The target was a DUF3343 domain-containing protein from Enterococcus.

Target sequence: MQKSLLTFANTHFAIKAETVLEAAGIVVAPMPLPVKLGGNLCGICLRISAAETVVAVERLKAAAAPPADVYQIVETAGGKEYVPWSS

Starting minibinder sequence: RFLLKLRAKKKAAEKAKGGGGPISPEEQELLDMLIEFFTEAEDPRPEYVAKAKEARKNGDAAALEIFYEFLPNL

Predicted complex (target, then binder):
Amino acid sequence: MQKSLLTFANTHFAIKAETVLEAAGIVVAPMPLPVKLGGNLCGICLRISAAETVVAVERLKAAAAPPADVYQIVETAGGKEYVPWSS
Amino acid sequence: RFLLKLRAKKKAAEKAKGGGGPISPEEQELLDMLIEFFTEAEDPRPEYVAKAKEARKNGDAAALEIFYEFLPNL
């Protein structure tokens, strides 16, 4: 239901992160960096269940593939909002 | 697994690249996959997708360069 978005410094980190999280049994949905967050910046993001965010970040740090930023995705009347997630 | 498949498609397209000639079948597959990826996103980029679809219609491998701005080192 509620989702988090993991961003990465480059596509190599995103690809490694997909592998690590899937091996941990975490369902990931790759998607391009939302326009609101980067405009013309490049990147692949991983969307995961909000409930798995703490474990996911821990696993990615342990695997030397940490996300650059982590956001909670919030649905509003004006569309999706990306709220910085704090650890 | 999606991103691993996407990277494999890019490598295949690079090997099959015709050096400015007509788009190869491998480049076509990569372009189709990228267009779908950006079209199905929750926050799609319609202007880039429209440009990529037009270039694909014309058989123009330059369409891949549109996506490489977003996905460096894919």

All structures and binding outcomes described here were predicted by computation, and none was measured in an experiment.

## Design 1: positions 3 and 70

Changing the binder's Leu3 to His and Phe70 to Ile sent computed binding far down. Leu3, in the first helix, had nestled against target Ala14, Ile15, Glu18, Pro30 and Ile44, while Phe70 had only grazed target Gly43. The new complex could not be modelled reliably, although polar histidine plausibly suited that largely hydrophobic patch poorly. The starting sequence remained the best design so far.

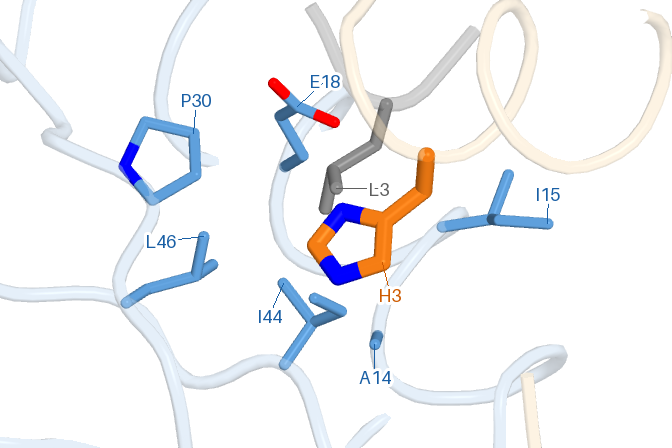
Leu3 to His is shown with the old side chain gray, the new one orange, and target residues including Ile15, Glu18 and Ile44 blue. These views use one predicted model apiece and draw its polar contacts as dashes; some don't hold up in repeat predictions, and the text doesn't count them.

## Design 2: positions 40 and 45

Glu40 to Asn with Arg45 to Tyr was predicted to improve binding. In the binder's loop, tyrosine kept arginine's hydrogen bond to the target's Leu33 backbone and its contact with Val35, and also lay against target Pro32 and Cys42. An aromatic ring probably covered this nonpolar surface better. Asn40 merely brushed target Met31. Both changes were carried forward.

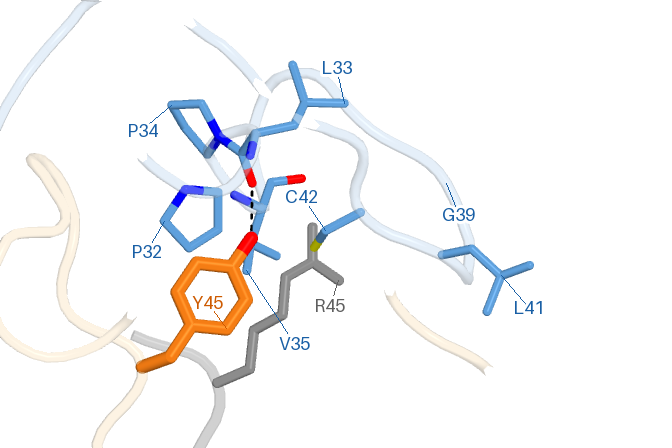
Arg45 to Tyr is shown beside target Pro32, Leu33, Val35 and Cys42.

## Design 3: positions 71 and 74

With Leu71 to Met and Leu74 to Lys, computed binding went down. These leucines in the binder's tail had rested on target Ile44 and Thr11, respectively. Met71 hardly reached Thr11 and Lys74 found no stable partner, so lost nonpolar contact was a likely cause. Neither change was kept.

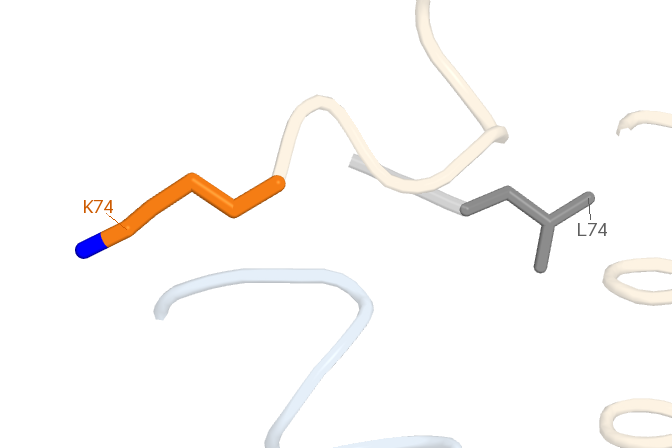
Leu74 to Lys is shown with the old binder superimposed on the new pose and no target residue near enough to draw.

## Design 4: positions 3 and 40

Leu3 to Met and Asn40 to Gln together lowered computed binding. Methionine, though hydrophobic, missed target Ala14 and Pro30, suggesting that leucine's branched shape mattered. Gln40 also lost the light touch on target Met31, so either change could have contributed. The pair was dropped.

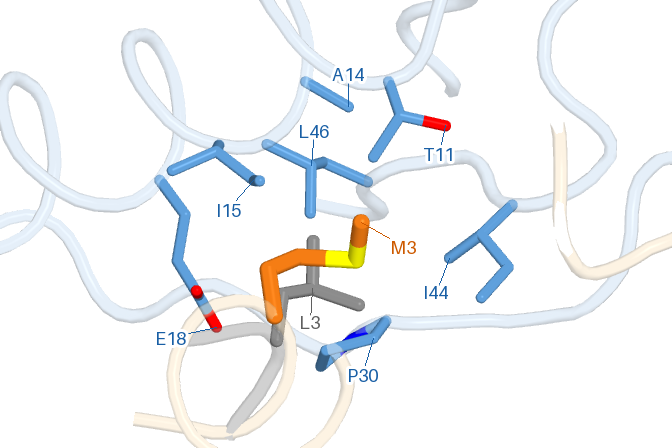
Leu3 to Met is shown among target Ala14, Ile15, Pro30 and Ile44.

## Design 5: positions 2 and 45

Phe2 to Trp with Tyr45 to Phe left computed binding about the same. Trp2 preserved the backbone hydrogen bond to target Glu18 and the contact with target Pro30. Phe45, lacking a hydroxyl, gave up the bond to target Leu33 but still covered Pro32 and Val35. Either that bond mattered little or tryptophan compensated. The best design so far was unchanged.

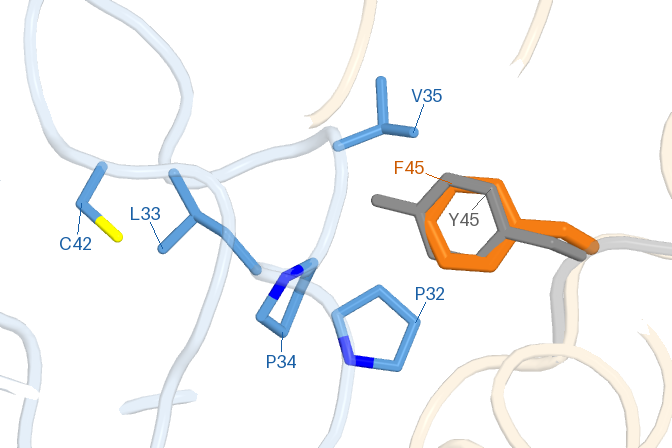
Tyr45 to Phe is shown near target Pro32, Leu33 and Val35.

## Design 6: position 74

On its own, Leu74 to Gln was predicted to impair binding. Leucine had leaned on target Thr11, whereas polar glutamine only skimmed target His12 and Ile15. Binder Asp43 also lost its packing against target Pro34 and Tyr82, so the cost may have extended beyond the tail. Leu74 stayed.

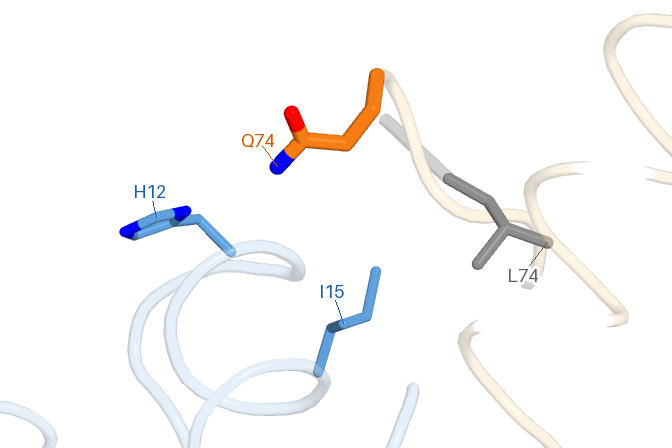
Leu74 to Gln is shown near target His12 and Ile15, with the old binder overlaid on the new pose.

## Design 7: position 1

Computed binding went up with Arg1 to Ser. The long arginine had made only glancing contact with target Glu18 and Glu22, despite their opposite charge. Serine formed a hydrogen bond to Glu18, and this well-placed interaction was probably worth more than a loose attraction. This became the best design so far.

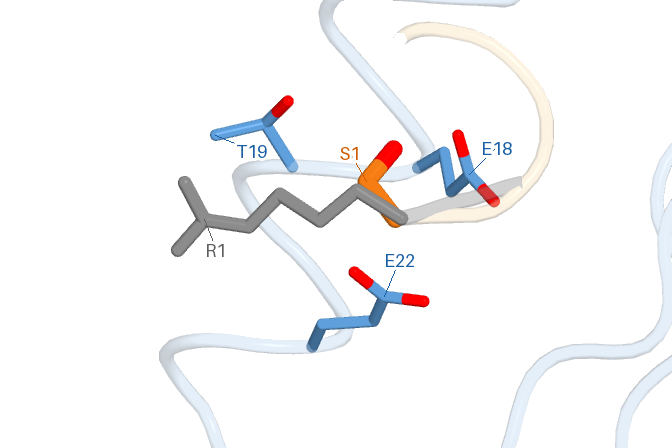
Arg1 to Ser is shown beside target Glu18, Thr19 and Glu22.

## Design 8: positions 4 and 71

Combining Leu4 to Met with Leu71 to Asp reduced computed binding. Met4 sat against target Ile15 as leucine had. Asp71 traded hydrophobic contact with target Ile44 for a hydrogen bond to target Thr11, which may not have repaid the cost of stripping water from a charged group. Both leucines were retained.

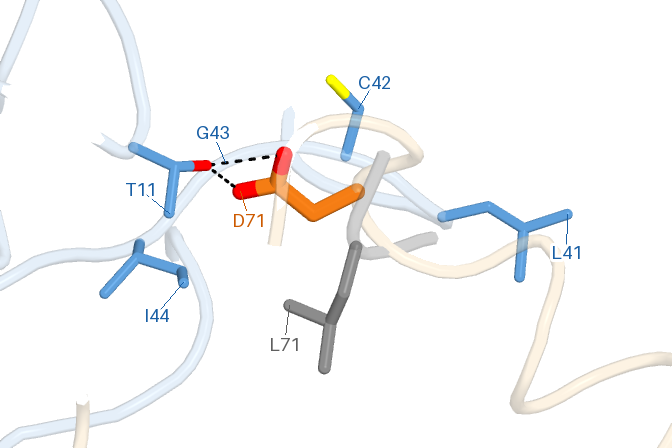
Leu71 to Asp is shown with target Thr11, Gly43 and Ile44.

## Design 9: positions 2 and 45

Phe2 to His with Tyr45 to Phe was predicted to impair binding. His2 kept the contacts with target Glu18 and Pro30, and Phe45 again lost the bond to target Leu33. Since Phe45 had been tolerated alongside Trp2, the smaller, more polar histidine was perhaps a poorer partner for proline. The changes were discarded.

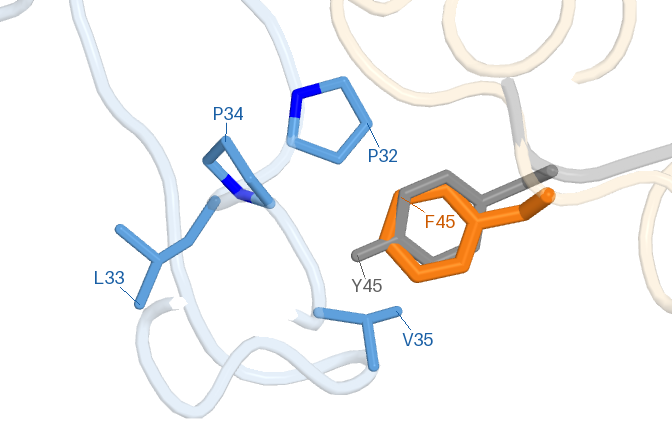
Tyr45 to Phe is shown along target Pro32, Leu33, Pro34 and Val35.

## Design 10: positions 2 and 45

After Phe2 to Gln and Tyr45 to Leu, computed binding fell. Gln2 still met target Glu18 and Pro30, but without a ring to lay on the proline. Leu45 reached target Pro32 while losing Val35 and the Leu33 hydrogen bond. Less surface was probably covered, and neither change was adopted.

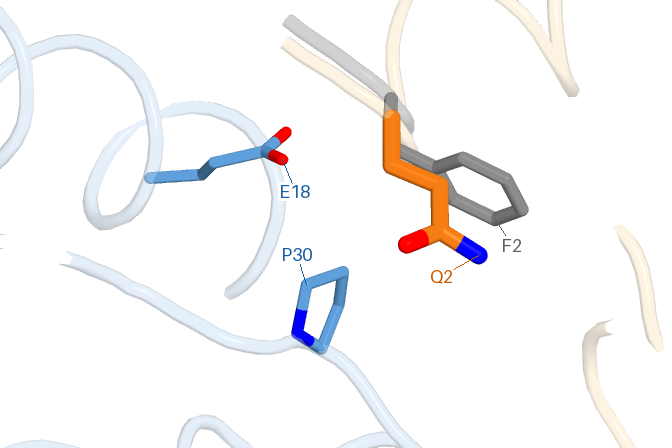
Phe2 to Gln is shown next to target Glu18 and Pro30.

## Design 11: positions 3 and 74

Leu3 to Glu with Leu74 to Met drove computed binding sharply down. Glu3 lost contact with target Pro30 and put a negative charge close to target Glu18, likely causing repulsion. Binder position 74 touched the target only lightly before and after. This pair was set aside.

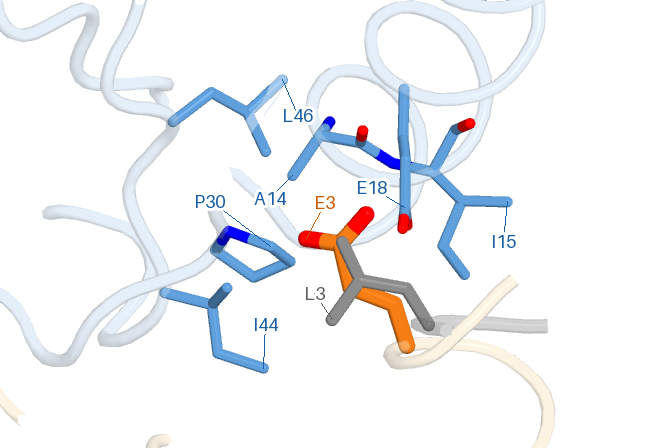
Leu3 to Glu is shown with target Ile15, Glu18, Pro30 and Ile44.

## Design 12: positions 38 and 43

The prediction for Phe38 to Ile with Asp43 to Val was weaker binding. In the second helix, Ile38 met target Leu41 instead of Pro32. Asp43 had lain against target Pro34 and hydrogen-bonded to target Tyr82, a bond that valine's side chain could not make, and Val43 only grazed target Met31 and Pro32. Either loss might have mattered, and neither change was kept.

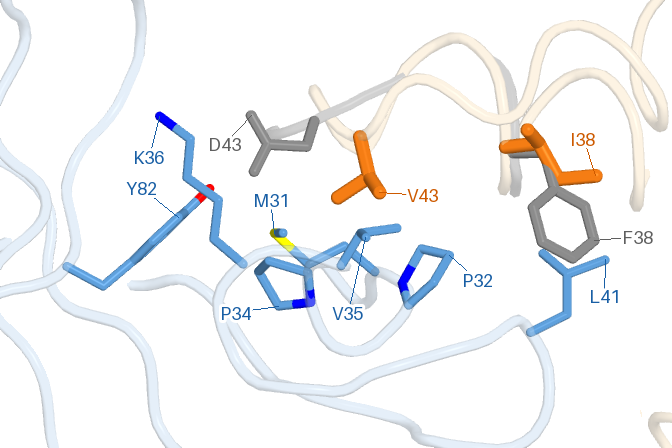
Phe38 to Ile and Asp43 to Val are shown with target Pro32, Pro34, Leu41 and Tyr82.

## Design 13: position 3

Leu3 to Asn alone was predicted to impair binding severely. Asparagine added a hydrogen bond to target Glu18 but no longer reached target Pro30 or Ile44. This single change gave the clearest evidence that hydrophobic filling counted for more here than an extra polar bond. Leu3 remained.

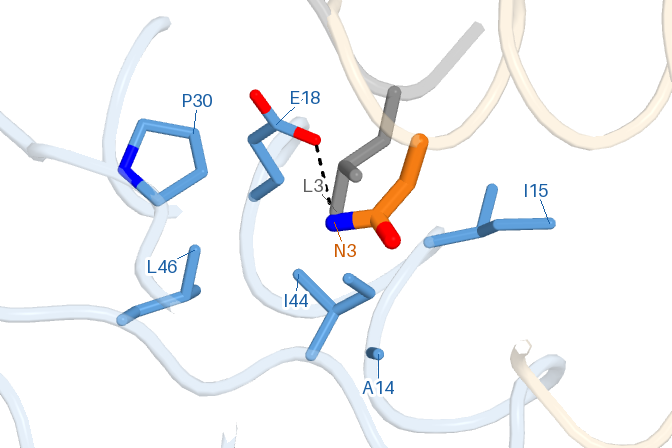
Leu3 to Asn is shown amid target Ala14, Glu18, Pro30 and Ile44.

## Design 14: positions 44 and 51

With Pro44 to Glu and Lys51 to Met, computed binding went up greatly. Pro44 had lacked a steady partner, whereas Glu44 reached from the loop to lie against target Pro34 and Tyr82 and hydrogen-bond to the tyrosine. Elsewhere, binder Asn40 gained a bond to the target's Pro30 backbone, while binder Glu42 lost its salt bridge to target Arg47.

Position 51, in the third helix, made no lasting target contact in either form. Glu44 thus offered the more direct explanation, but an indirect effect of Met51 could not be excluded. Both entered the best design so far.

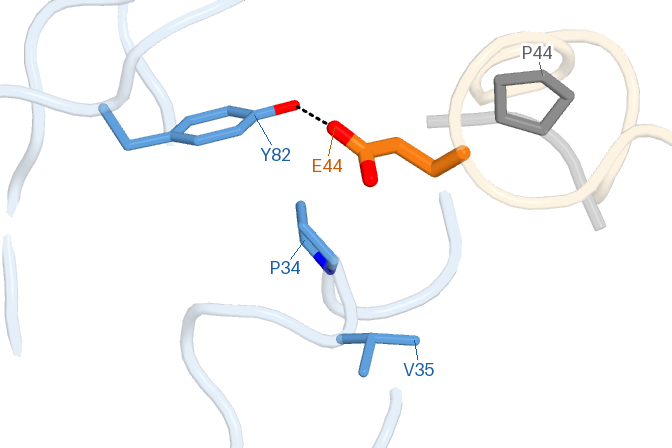
Pro44 to Glu is shown beside target Pro34, Val35 and Tyr82.

## Design 15: position 41

Ala41 to Trp caused a large drop in computed binding. Alanine had fitted against target Met31 and Pro32, and tryptophan extended to target Ala29, Pro30 and Arg47 as well. However, binder Asn40 lost its hold on target Pro30 and Met31, and binder Phe37 left target Ile44. The bulky ring apparently made its contacts at its neighbors' expense. Ala41 was retained.

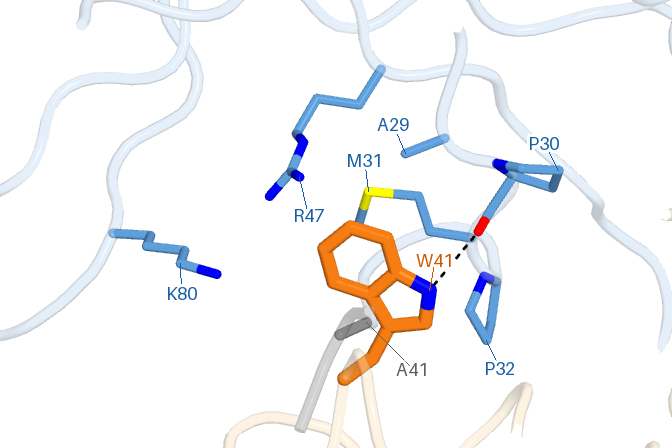
Ala41 to Trp is shown against target Pro30, Met31, Pro32 and Arg47.

## Design 16: positions 1 and 7

Computed binding fell steeply with Ser1 to Lys and Arg7 to Met. Lys1 lay against target Thr19 and gave up serine's hydrogen bond to Glu18, a plausible cost. Met7 settled on target Thr11, which arginine had only brushed, while binder Leu71 lost target Ile44. Neither change went forward.

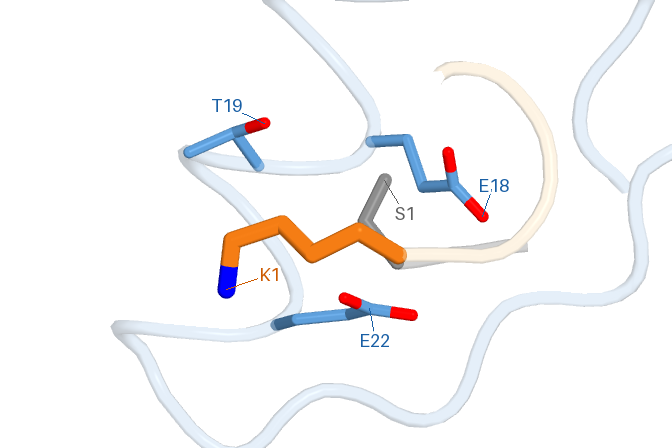
Ser1 to Lys is shown near target Glu18, Thr19 and Glu22.

## Design 17: position 45

Changing Tyr45 to Arg, the starting residue, was predicted to impair binding. Arginine hydrogen-bonded to the target backbone at Leu33 and Gly39 and still touched Val35, but lost the ring's packing against Pro32 and Leu33. This isolated tyrosine's benefit and suggested that it came from covering the surface. Tyr45 stayed.

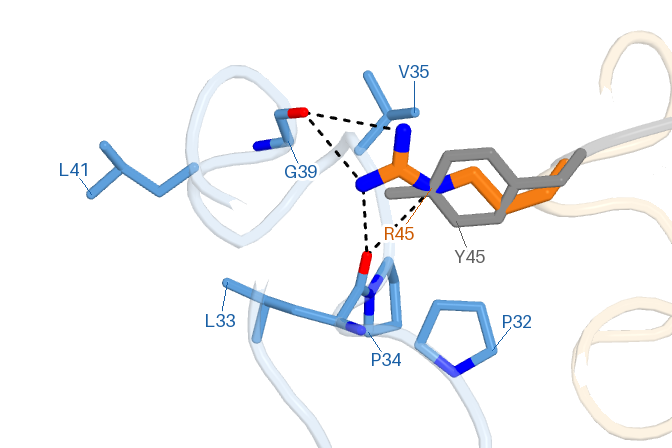
Tyr45 to Arg is shown with target Pro32, Leu33, Val35 and Gly39.

## Design 18: positions 37 and 70

Phe37 to Met with Phe70 to Trp brought computed binding down. Phe37 had spanned target Pro30, Met31, Pro32 and Ile44, whereas the slimmer methionine reached only Pro30 and Met31. Trp70 kept target Pro32 and added Gly43, so the loss at position 37 seemed the likelier cause. Both phenylalanines remained.

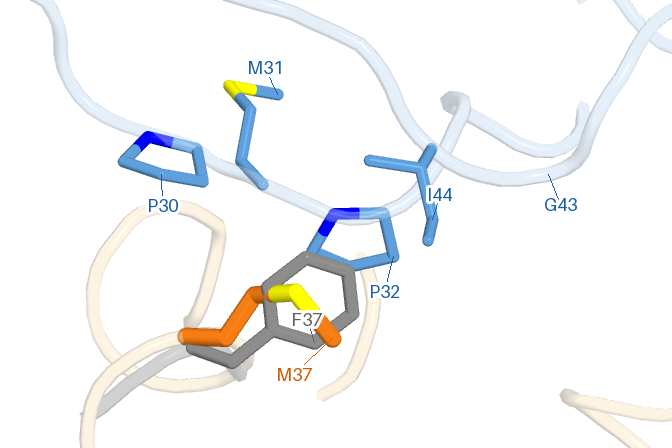
Phe37 to Met is shown with target Pro30, Met31, Pro32 and Ile44.

## Design 19: positions 1 and 3

Ser1 to His with Leu3 to Lys was predicted to impair binding greatly. Both positions lost their hydrogen bonds to target Glu18. Lys3 lay on target Thr11 and Ile15, having left Ala14, Pro30 and Ile44, consistent with a charge being poorly suited to that patch. The changes were dropped.

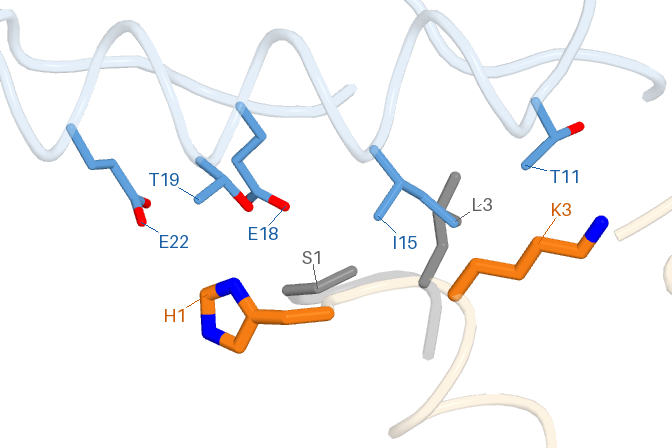
Ser1 to His and Leu3 to Lys are shown near target Thr11, Ile15 and Glu18, with the old binder superimposed on the new pose.

## What the predictions favored

Design 14 was the best overall, with far better predicted binding than the start. It carried Arg1 to Ser, Glu40 to Asn, Pro44 to Glu, Arg45 to Tyr and Lys51 to Met.

Final sequence: SFLLKLRAKKKAAEKAKGGGGPISPEEQELLDMLIEFFTNAEDEYPEYVAMAKEARKNGDAAALEIFYEFLPNL

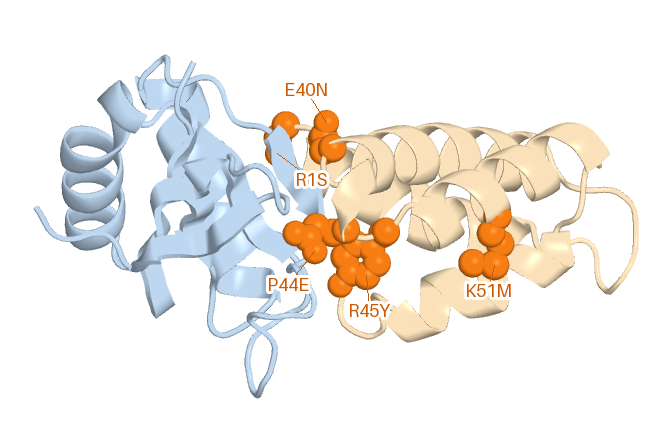
The final complex is shown with the target pale blue, the binder pale orange, and side chains that differ from the start as orange spheres.

At the binder's N-terminus, the predictions favored Leu3 filling the patch formed by target Ala14, Ile15, Pro30 and Ile44. Around it, they favored a small hydrogen-bonding Ser1 and the backbone of positions 2 and 3 engaging target Glu18, with a large aromatic ring at position 2 on target Pro30.

Along the target stretch from Pro30 to Val35, the preferred binder offered aromatic rings at positions 37, 38 and 45 and a small residue at 41. Its Asn40 and Glu44 supplied hydrogen bonds to the target's Pro30 backbone and Tyr82, and its tail kept leucines at 71 and 74. Support was firmest at positions 1, 3, 41, 45 and 74, which were each changed alone.

The predictions disfavored polar or charged side chains at binder position 3, bulk at 41 and polar replacements for the tail leucines. A new hydrogen bond was generally a poor trade when it cost hydrophobic packing.